# An antibody Fv against a GIY-YIG nuclease family protein

A tyrosine on a β-strand marks this site, touched by all three heavy-chain CDRs of the starting antibody. Acidic residues follow it along the strand, and the light chain reaches a helix near the C-terminus. The target is a GIY-YIG nuclease family protein from the Bacteroidota/Chlorobiota group.

Target sequence: MNFVYVLKSQQDGKRYIGLTNNLEKRLRQHNSGKVKSTKNRRPFSLVYYEEFEDRSEAAQREKFFKTGKGREFLNNKLMVL

Starting Fv: VH: EVQLLESGGDLIQPGGSLRLSCAASGVTVSKSQMSWVRQAPGKGLEWVSIIPILGETHYADSVKGRFTISRDNSKNTLYLQMHSLRAEDTAVYYCARFTSNSGFIVWGKGTTVTVSS VL: DIVMTQSPSFLSASVGDRVTITCRASQGILEFLAWYQQKPGKAPKLLIQAISTLRSGVPSRFSGSGSGTEFTLTISSLQPEDFATYYCQQNFSNSLTFGQGTKVEIK

Modelled complex:
């Protein structure tokens, strides 16, 4: 199972979007400082994720979330919370 | 291959308690979003509860405060603890694997709960 | 909770007919709409996810469309194995509600 996930930095309030096969382990890696790109933005909360059986579909979705239309989608999805 | 097998359905009186189990194979319950969905005789599907990979459990309003979803990771098993059972809880109870993008992708065969005096 | 309302609740049709089932949500659900097929005595089966994406192995005569609050399931040429009950379901909220179902029977 492949996960496209969205984190929110408690430091700067901005999102991080990634892809993993182990959501729980990856969140721990981000928050323990093992990911260079996010080390200085800790701590993170998981605010959204989608599951994909096909890694290729997950990769396409990750790219979509990094576009302007993808940001609009996420804004609408997360505002309903 | 993912397989889900429910058990623990029984005939019980109103106000009684019952615990349903769902044994999983081919999937790790602690790494999956797992749910219970029920169907009363001759009626439609009704979502009951969900336990996510991370975060809070959620319940249908009709069962809130009476039902508890949980899992035992060492047994790879999902549970539904039911209290204060009512006639309207009579149904086939399905264990299902949920994914956010797709929905309920895998279903068990169901276990029958009958609440009657 | 988001209320999902299907129309019709019951449909009588012949083999070869085009069948359309409508599902309406009480509020917008974006793309988080699924369709299930259930035959008597069997567990439901996921047919369509994300409004219009067919599950692997689902025949191409099945299609889904819609946006916002209104969605349709279409069977372009009904086959004998398609006589079943169909459910829509939203997975937008943490409360994963189903429509009441549409029973498709032979005419």
């Amino acid at each position: 199972m492949n996960f496209v996930y969205v984190l929110k930095s408690q430091q700067d309030g901005k999102r991080y979007i990634g892809l993993t096969n182990n959501l729980e382990k990856r969140l721990r890696q981000h928050n323990s400082g093992k990911v260079k790109s996010t080390k200085n933005r800790r701590p993170f909360s998981l605010v959204y994720y989608e599951e994909f059986e096909d890694r290729s579909e997950a990769a396409q979705r990750e790219k979509f979330f990094k576009t302007g239309k993808g940001r609009e989608f996420l804004n609408n999805k997360l505002m309903v919370l | 291959e993912v397989q889900l097998l429910e058990s623990g359905g029984d005939l019980i009186q109103p106000g009684g308690s019952l615990r349903l189990s769902c044994a999983a194979s081919g999937v790790t319950v602690s790494k999956s979003q797992m749910s219970w969905v029920r169907q009363a005789p001759g009626k439609g599907l009704e979502w009951v509860s969900i336990i996510p990979i991370l975060g809070e459990t959620h319940y249908a309003d009709s069962v809130k405060g009476r039902f508890t979803i949980s899992r035992d990771n060492s047994k790879n098993t999902l549970y539904l603890q039911m209290h204060s059972l009512r006639a309207e809880d009579t149904a086939v109870y399905y264990c299902a694997r949920f994914t956010s993008n797709s929905g309920f992708i895998v279903w068990g065969k169901g276990t029958t709960v009958t609440v009657s005096s | 909770d988001i209320v999902m309302t299907q129309s019709p609740s019951f449909l009588s049709a012949s083999v070869g007919d085009r069948v359309t089932i409508t599902c309406r949500a009480s509020q917008g659900i974006l793309e988080f709409l699924a369709w299930y097929q259930q035959k008597p005595g069997k567990a439901p089966k996921l047919l369509i996810q994300a409004i219009s994406t067919l599950r692997s192995g689902v025949p191409s005569r099945f299609s889904g469309s819609g946006s916002g609050t209104e969605f349709t399931l279409t069977i372009s040429s009904l086959q004998p194995e398609d006589f079943a009950t169909y459910y829509c379901q939203q997975n937008f909220s943490n409360s994963l509600t189903f429509g009441q179902g549409t029973k498709v029977e032979i005419k």

All structures and binding effects here are computed estimates, which only experiments could confirm. Numbering runs sequentially along each chain and follows no antibody scheme. Each mutant is built on and compared with the baseline, the best design up to that point.

## The base of CDR-H3 and the light-chain loops

Heavy R97S shortens an arginine at the base of CDR-H3 that only grazes target M1 and E51. The predicted hold on the target is looser, and the swap is dropped. The mutant has no reliable pose from which to read contacts. The arginine may support the loop or supply useful charge near E51, neither of which requires much direct contact.

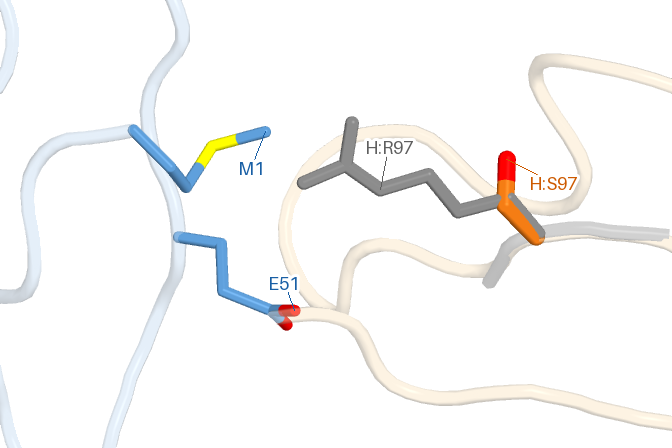
Heavy R97S near target M1 and E51, with the old side chain in gray, the new one in orange and target residues in blue. Each close-up shows one of several predicted models, with close polar atoms joined by dashes; only those that persist from model to model count as bonds in the text.

Light L30N puts a small amide in place of a CDR-L1 leucine that rests on target N76 and K77. Predicted affinity comes out about even, so the baseline stays. The asparagine lies against target F73 instead. Light F32 trades target K77 for E50, light E31 leaves F73, and the heavy chain adds contacts along the strand. These gains and losses may simply cancel.

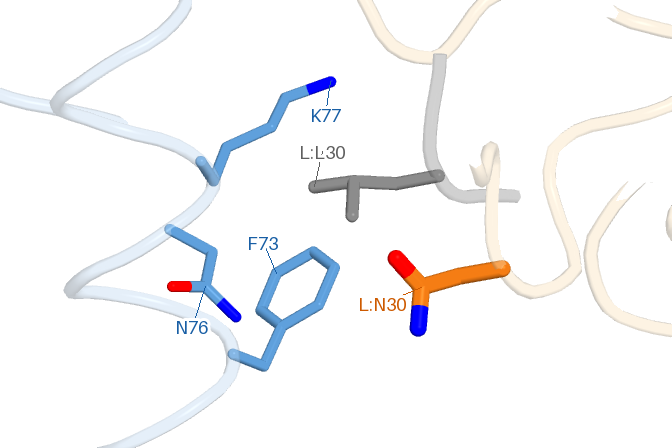
Light L30N with target F73, N76 and K77.

Heavy R97Y and light F92W arrive together. The arginine skims target M1 and E51, while the CDR-L3 phenylalanine lies on target K77 and V80 and hydrogen-bonds to K77 through its backbone. The pair is predicted to disfavor complex formation and is discarded. Again, no dependable pose emerges. Losing the arginine is a plausible cause, given heavy R97S, but this mutant cannot separate the two swaps.

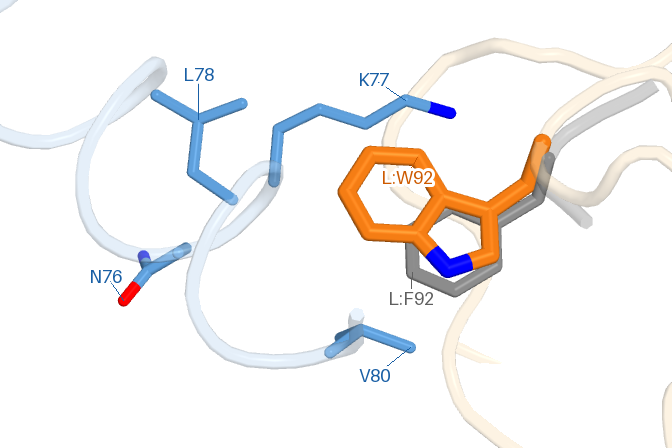
Light F92W, with the mutant laid onto the earlier design's pose, beside target N76, K77, L78 and V80.

## The acidic strand and the C-terminal region

Heavy S100R replaces a CDR-H3 serine that hydrogen-bonds to the backbone of target Y49. The result is improved predicted binding, and this mutant becomes the baseline. The arginine's backbone bonds to target E51, and heavy I53 gains a backbone hydrogen bond to Y49. Its positive charge sits near target K77, which is unfavorable in principle, but the new bonds and the nearby acidic residues may outweigh that.

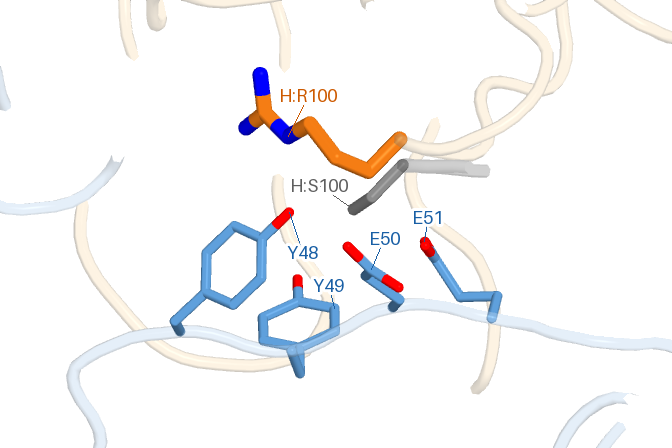
Heavy S100R beside target Y48, Y49, E50 and E51.

Light L30N returns on this baseline, where the leucine now rests on target F73. This time predicted binding improves, and the swap is kept. The asparagine also touches F73, and light F32 loses its contact with target K77, so the contacts offer no clear explanation. The same swap was neutral before heavy S100R, which suggests that its value depends on how the rest of the Fv is seated.

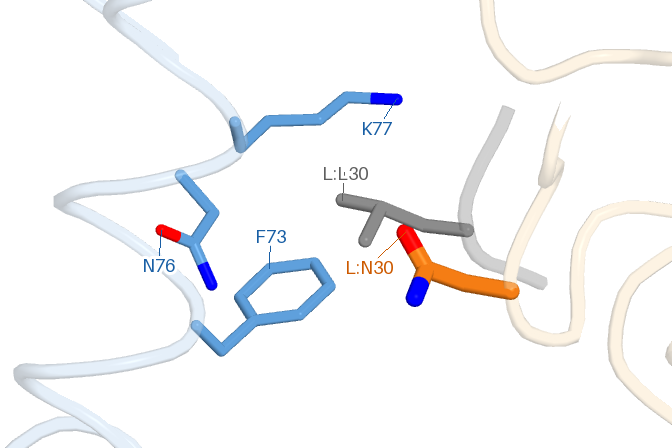
Light L30N with target F73, N76 and K77.

Light N94R lengthens a CDR-L3 residue that just brushes target L81, the C-terminal residue. The modelled hold is far looser, and the asparagine stays. The arginine makes no more contact with L81, while contact with target E50 passes from heavy R100 to heavy N101. Such small shifts do not account for so large a loss, though a long charged side chain might disturb the loop.

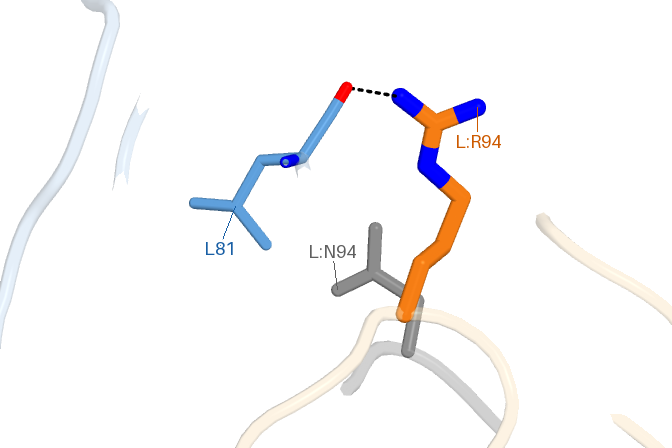
Light N94R next to target L81.

## The hydrophobic patches under CDR-H2 and CDR-L1

Heavy I53V trims a CDR-H2 isoleucine that sits on target F3 and Y49 and bonds to Y49 through its backbone. Computed affinity is level with the baseline, and the swap is not adopted. Valine keeps these contacts and adds target L23, while light N30 slips off target F73. Either β-branched hydrophobic side chain appears able to cover this patch.

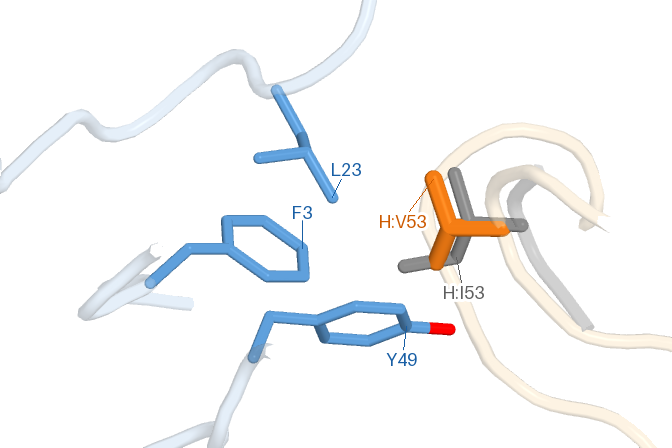
Heavy I53V against target F3, L23 and Y49.

Light N30K places a lysine where the asparagine touches target F73. The swap is predicted to work against complex formation, so N30 remains. Lysine still contacts F73, leaving the cause uncertain. Its positive charge may be unwelcome on a helix that also carries target K77.

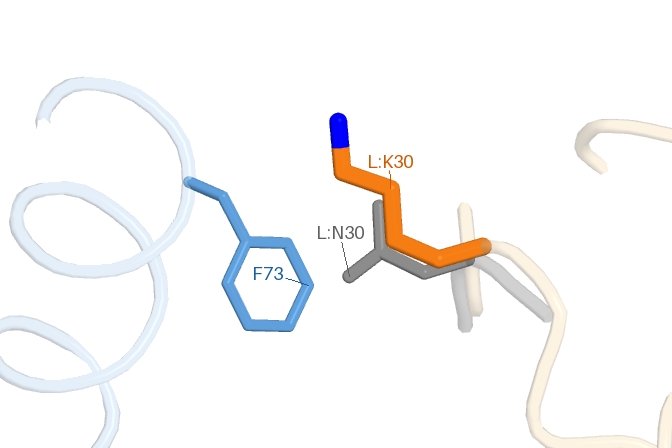
Light N30K against target F73.

Heavy S102T is paired with light F32Y. The serine has only a glancing contact with target E53, and the phenylalanine lies against target E50 and F73. Predicted binding is much poorer, and neither swap is carried forward. The threonine remains marginal, while the tyrosine keeps the ring contacts and adds hydrogen bonds to target Y48, E50 and R61. Heavy R100 shifts from E50 to Y48. Burying a hydroxyl among charged groups may cost more in lost hydration than the bonds repay, or the threonine may strain CDR-H3. Neither swap is tested alone.

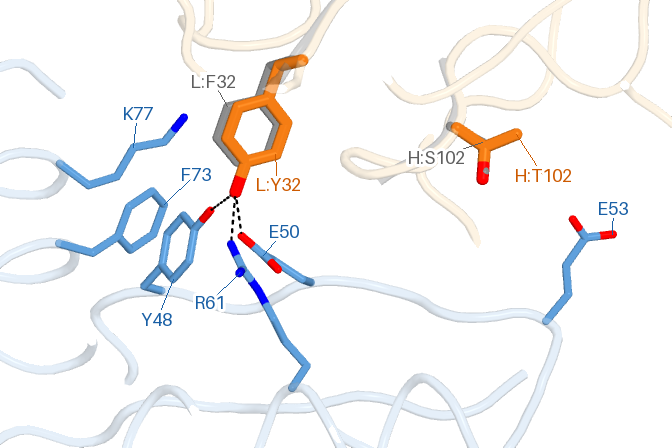
Light F32Y and heavy S102T with target Y48, E50, E53, R61, F73 and K77.

## CDR-L3 and CDR-H3 around target K77

Light F92L removes the ring that covers target K77 and V80, at a position whose backbone bonds to K77. With this swap, predicted binding weakens, and the baseline stands. Leucine keeps the backbone bond but rests on target F73, giving up the packing against K77 and V80. A smaller aliphatic side chain probably covers too little of this helix face.

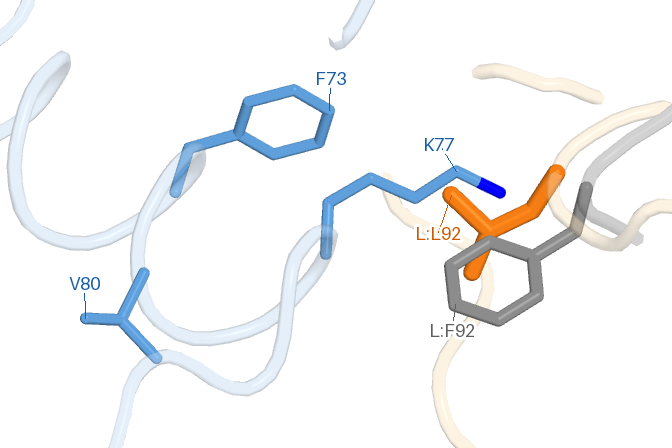
Light F92L with target F73, K77 and V80.

Heavy R100K comes with light Q27E. The arginine lies against target E50, bonds through its backbone to E51 and sits near K77, while the glutamine scarcely reaches target V80. The predicted hold loosens greatly, and both swaps are dropped. Lysine moves onto target Y48 and loses the E50 and E51 contacts, yet stays near the like charge of K77. The glutamate finds no stable partner, and light F92 loses V80. Keeping the repulsion without the strand hydrogen bond could explain the loss, but the added negative charge on the light chain may contribute.

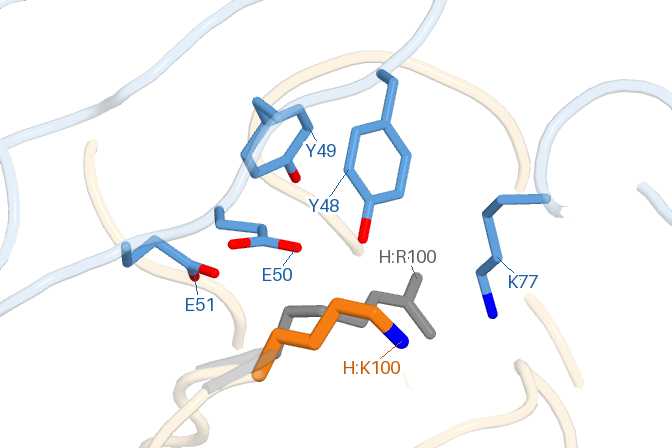
Heavy R100K with target Y48, Y49, E50, E51 and K77.

Light F92W, now on its own, enlarges the ring that sits on target K77 and V80. Its predicted affinity comes out ahead, making it the new baseline. Tryptophan spans target F73 and K77 and preserves the backbone bond, although packing on V80 is not seen in this model and heavy L54 loses target L23. Together with the leucine result, this suggests that a broad aromatic face suits the position. It also points to heavy R97Y as the likelier problem in the earlier pair, though the baseline has changed since.

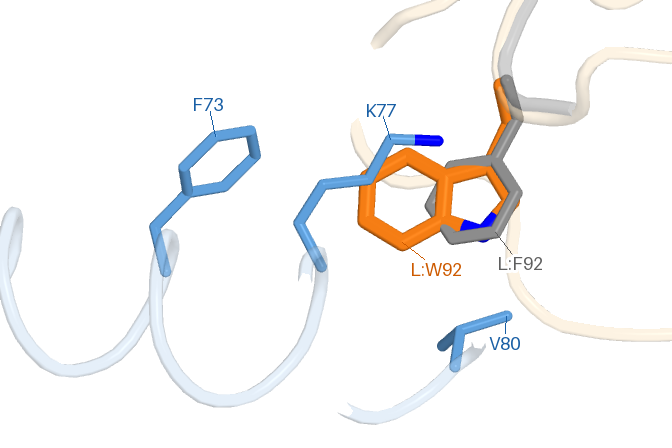
Light F92W with target F73, K77 and V80.

## CDR-H2, the strand and the rim

Heavy L54I and heavy R100N are made together. The leucine touches target E24 and L46, and the arginine contacts target E50 and E51 close to K77. The pair is predicted to favor complex formation, and both swaps enter the baseline. Isoleucine extends the CDR-H2 contact to target L23 and L27. Asparagine lies on target Y48 and hydrogen-bonds to the Y49 backbone, with no charge to oppose K77.

The neighbors rearrange as well. Heavy R97 forms a salt bridge with target E51, and heavy N101 touches E50 and bonds to the E51 backbone, while heavy Q33 lets go of Y49 and E51. Better packing and a better-matched strand are both plausible causes, and neither swap can take the credit alone.

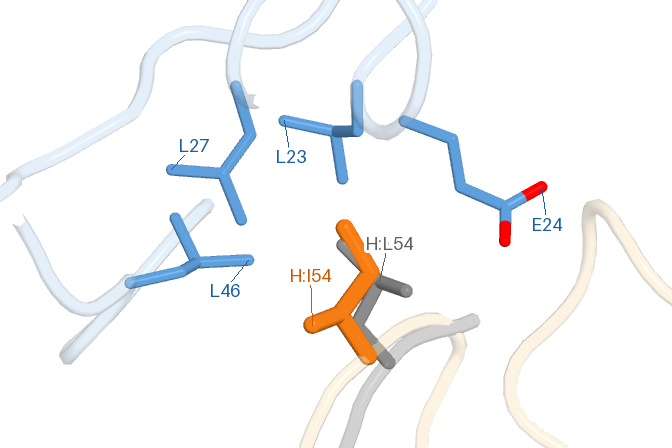
Heavy L54I against target L23, E24, L27 and L46.

Heavy I54V shortens the isoleucine that covers target L23, E24, L27 and L46. Predicted binding is essentially unaffected, and isoleucine stays. Valine retains only E24 and L46, so the extra reach to L23 and L27 seems to be worth little. That hints at a role for heavy R100N in the preceding gain, although β-branching at heavy 54 could also matter.

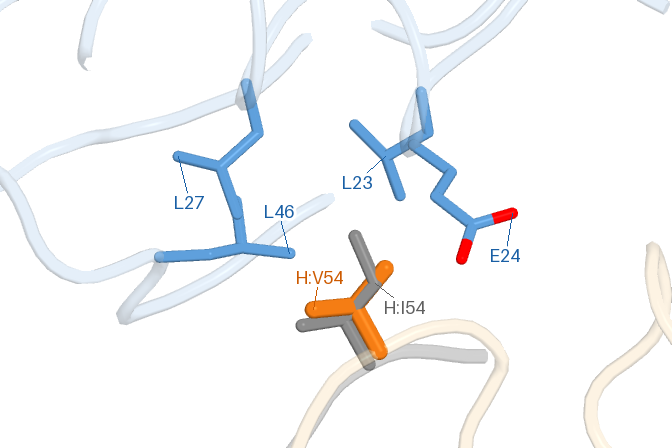
Heavy I54V with target L23, E24, L27 and L46.

Light S93V puts a hydrophobic side chain in place of a serine that lightly touches target K77 and V80. With it, modelled binding holds steady, and the baseline is unchanged. Valine settles against V80, but light N94 loses its backbone-to-backbone hydrogen bond with that residue. One interaction may offset the other.

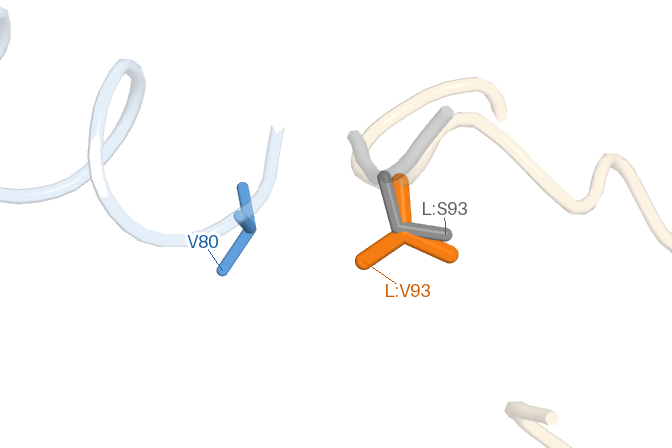
Light S93V against target V80.

## What the target asks of a binder

The best design carries heavy L54I, heavy S100N (by way of arginine), light L30N and light F92W. It is predicted to bind far better than the starting Fv, with a confidently modelled interface.

Final Fv: VH: EVQLLESGGDLIQPGGSLRLSCAASGVTVSKSQMSWVRQAPGKGLEWVSIIPIIGETHYADSVKGRFTISRDNSKNTLYLQMHSLRAEDTAVYYCARFTNNSGFIVWGKGTTVTVSS VL: DIVMTQSPSFLSASVGDRVTITCRASQGINEFLAWYQQKPGKAPKLLIQAISTLRSGVPSRFSGSGSGTEFTLTISSLQPEDFATYYCQQNWSNSLTFGQGTKVEIK

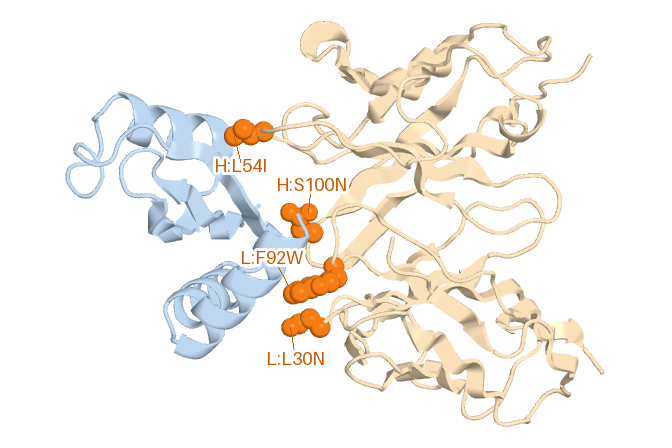
The final complex, with the target in pale blue, the binder in pale orange and the side chains that differ from the start as orange spheres.

Along the target strand from Y48 to E51, the predictions favor polar side chains that bond to the backbone, as heavy N100 and N101 do, with heavy T99 resting on E51 and heavy R97 forming a salt bridge to it. On the neighboring patch of target F3, L23, Y49 and L46, they favor β-branched hydrophobic residues at heavy 53 and 54, where isoleucine and valine perform alike.

On the C-terminal helix, the predictions favor a large aromatic at light 92. In the final model, its tryptophan covers target F73, N76, K77 and V80, while the backbones of light N91, W92 and N94 bond to K77 or V80. Light F32 and a small neutral amide at light 30 complete the contact with F73.

The predictions argue against replacing heavy R97, shrinking light 92, or placing lysine at light 30 or arginine at light 94. They also disfavor light F32Y with heavy S102T, and heavy R100K with light Q27E, though only as pairs. Added contacts alone are a poor guide to predicted binding here, and a swap that is neutral on one baseline can deserve another test once the interface shifts.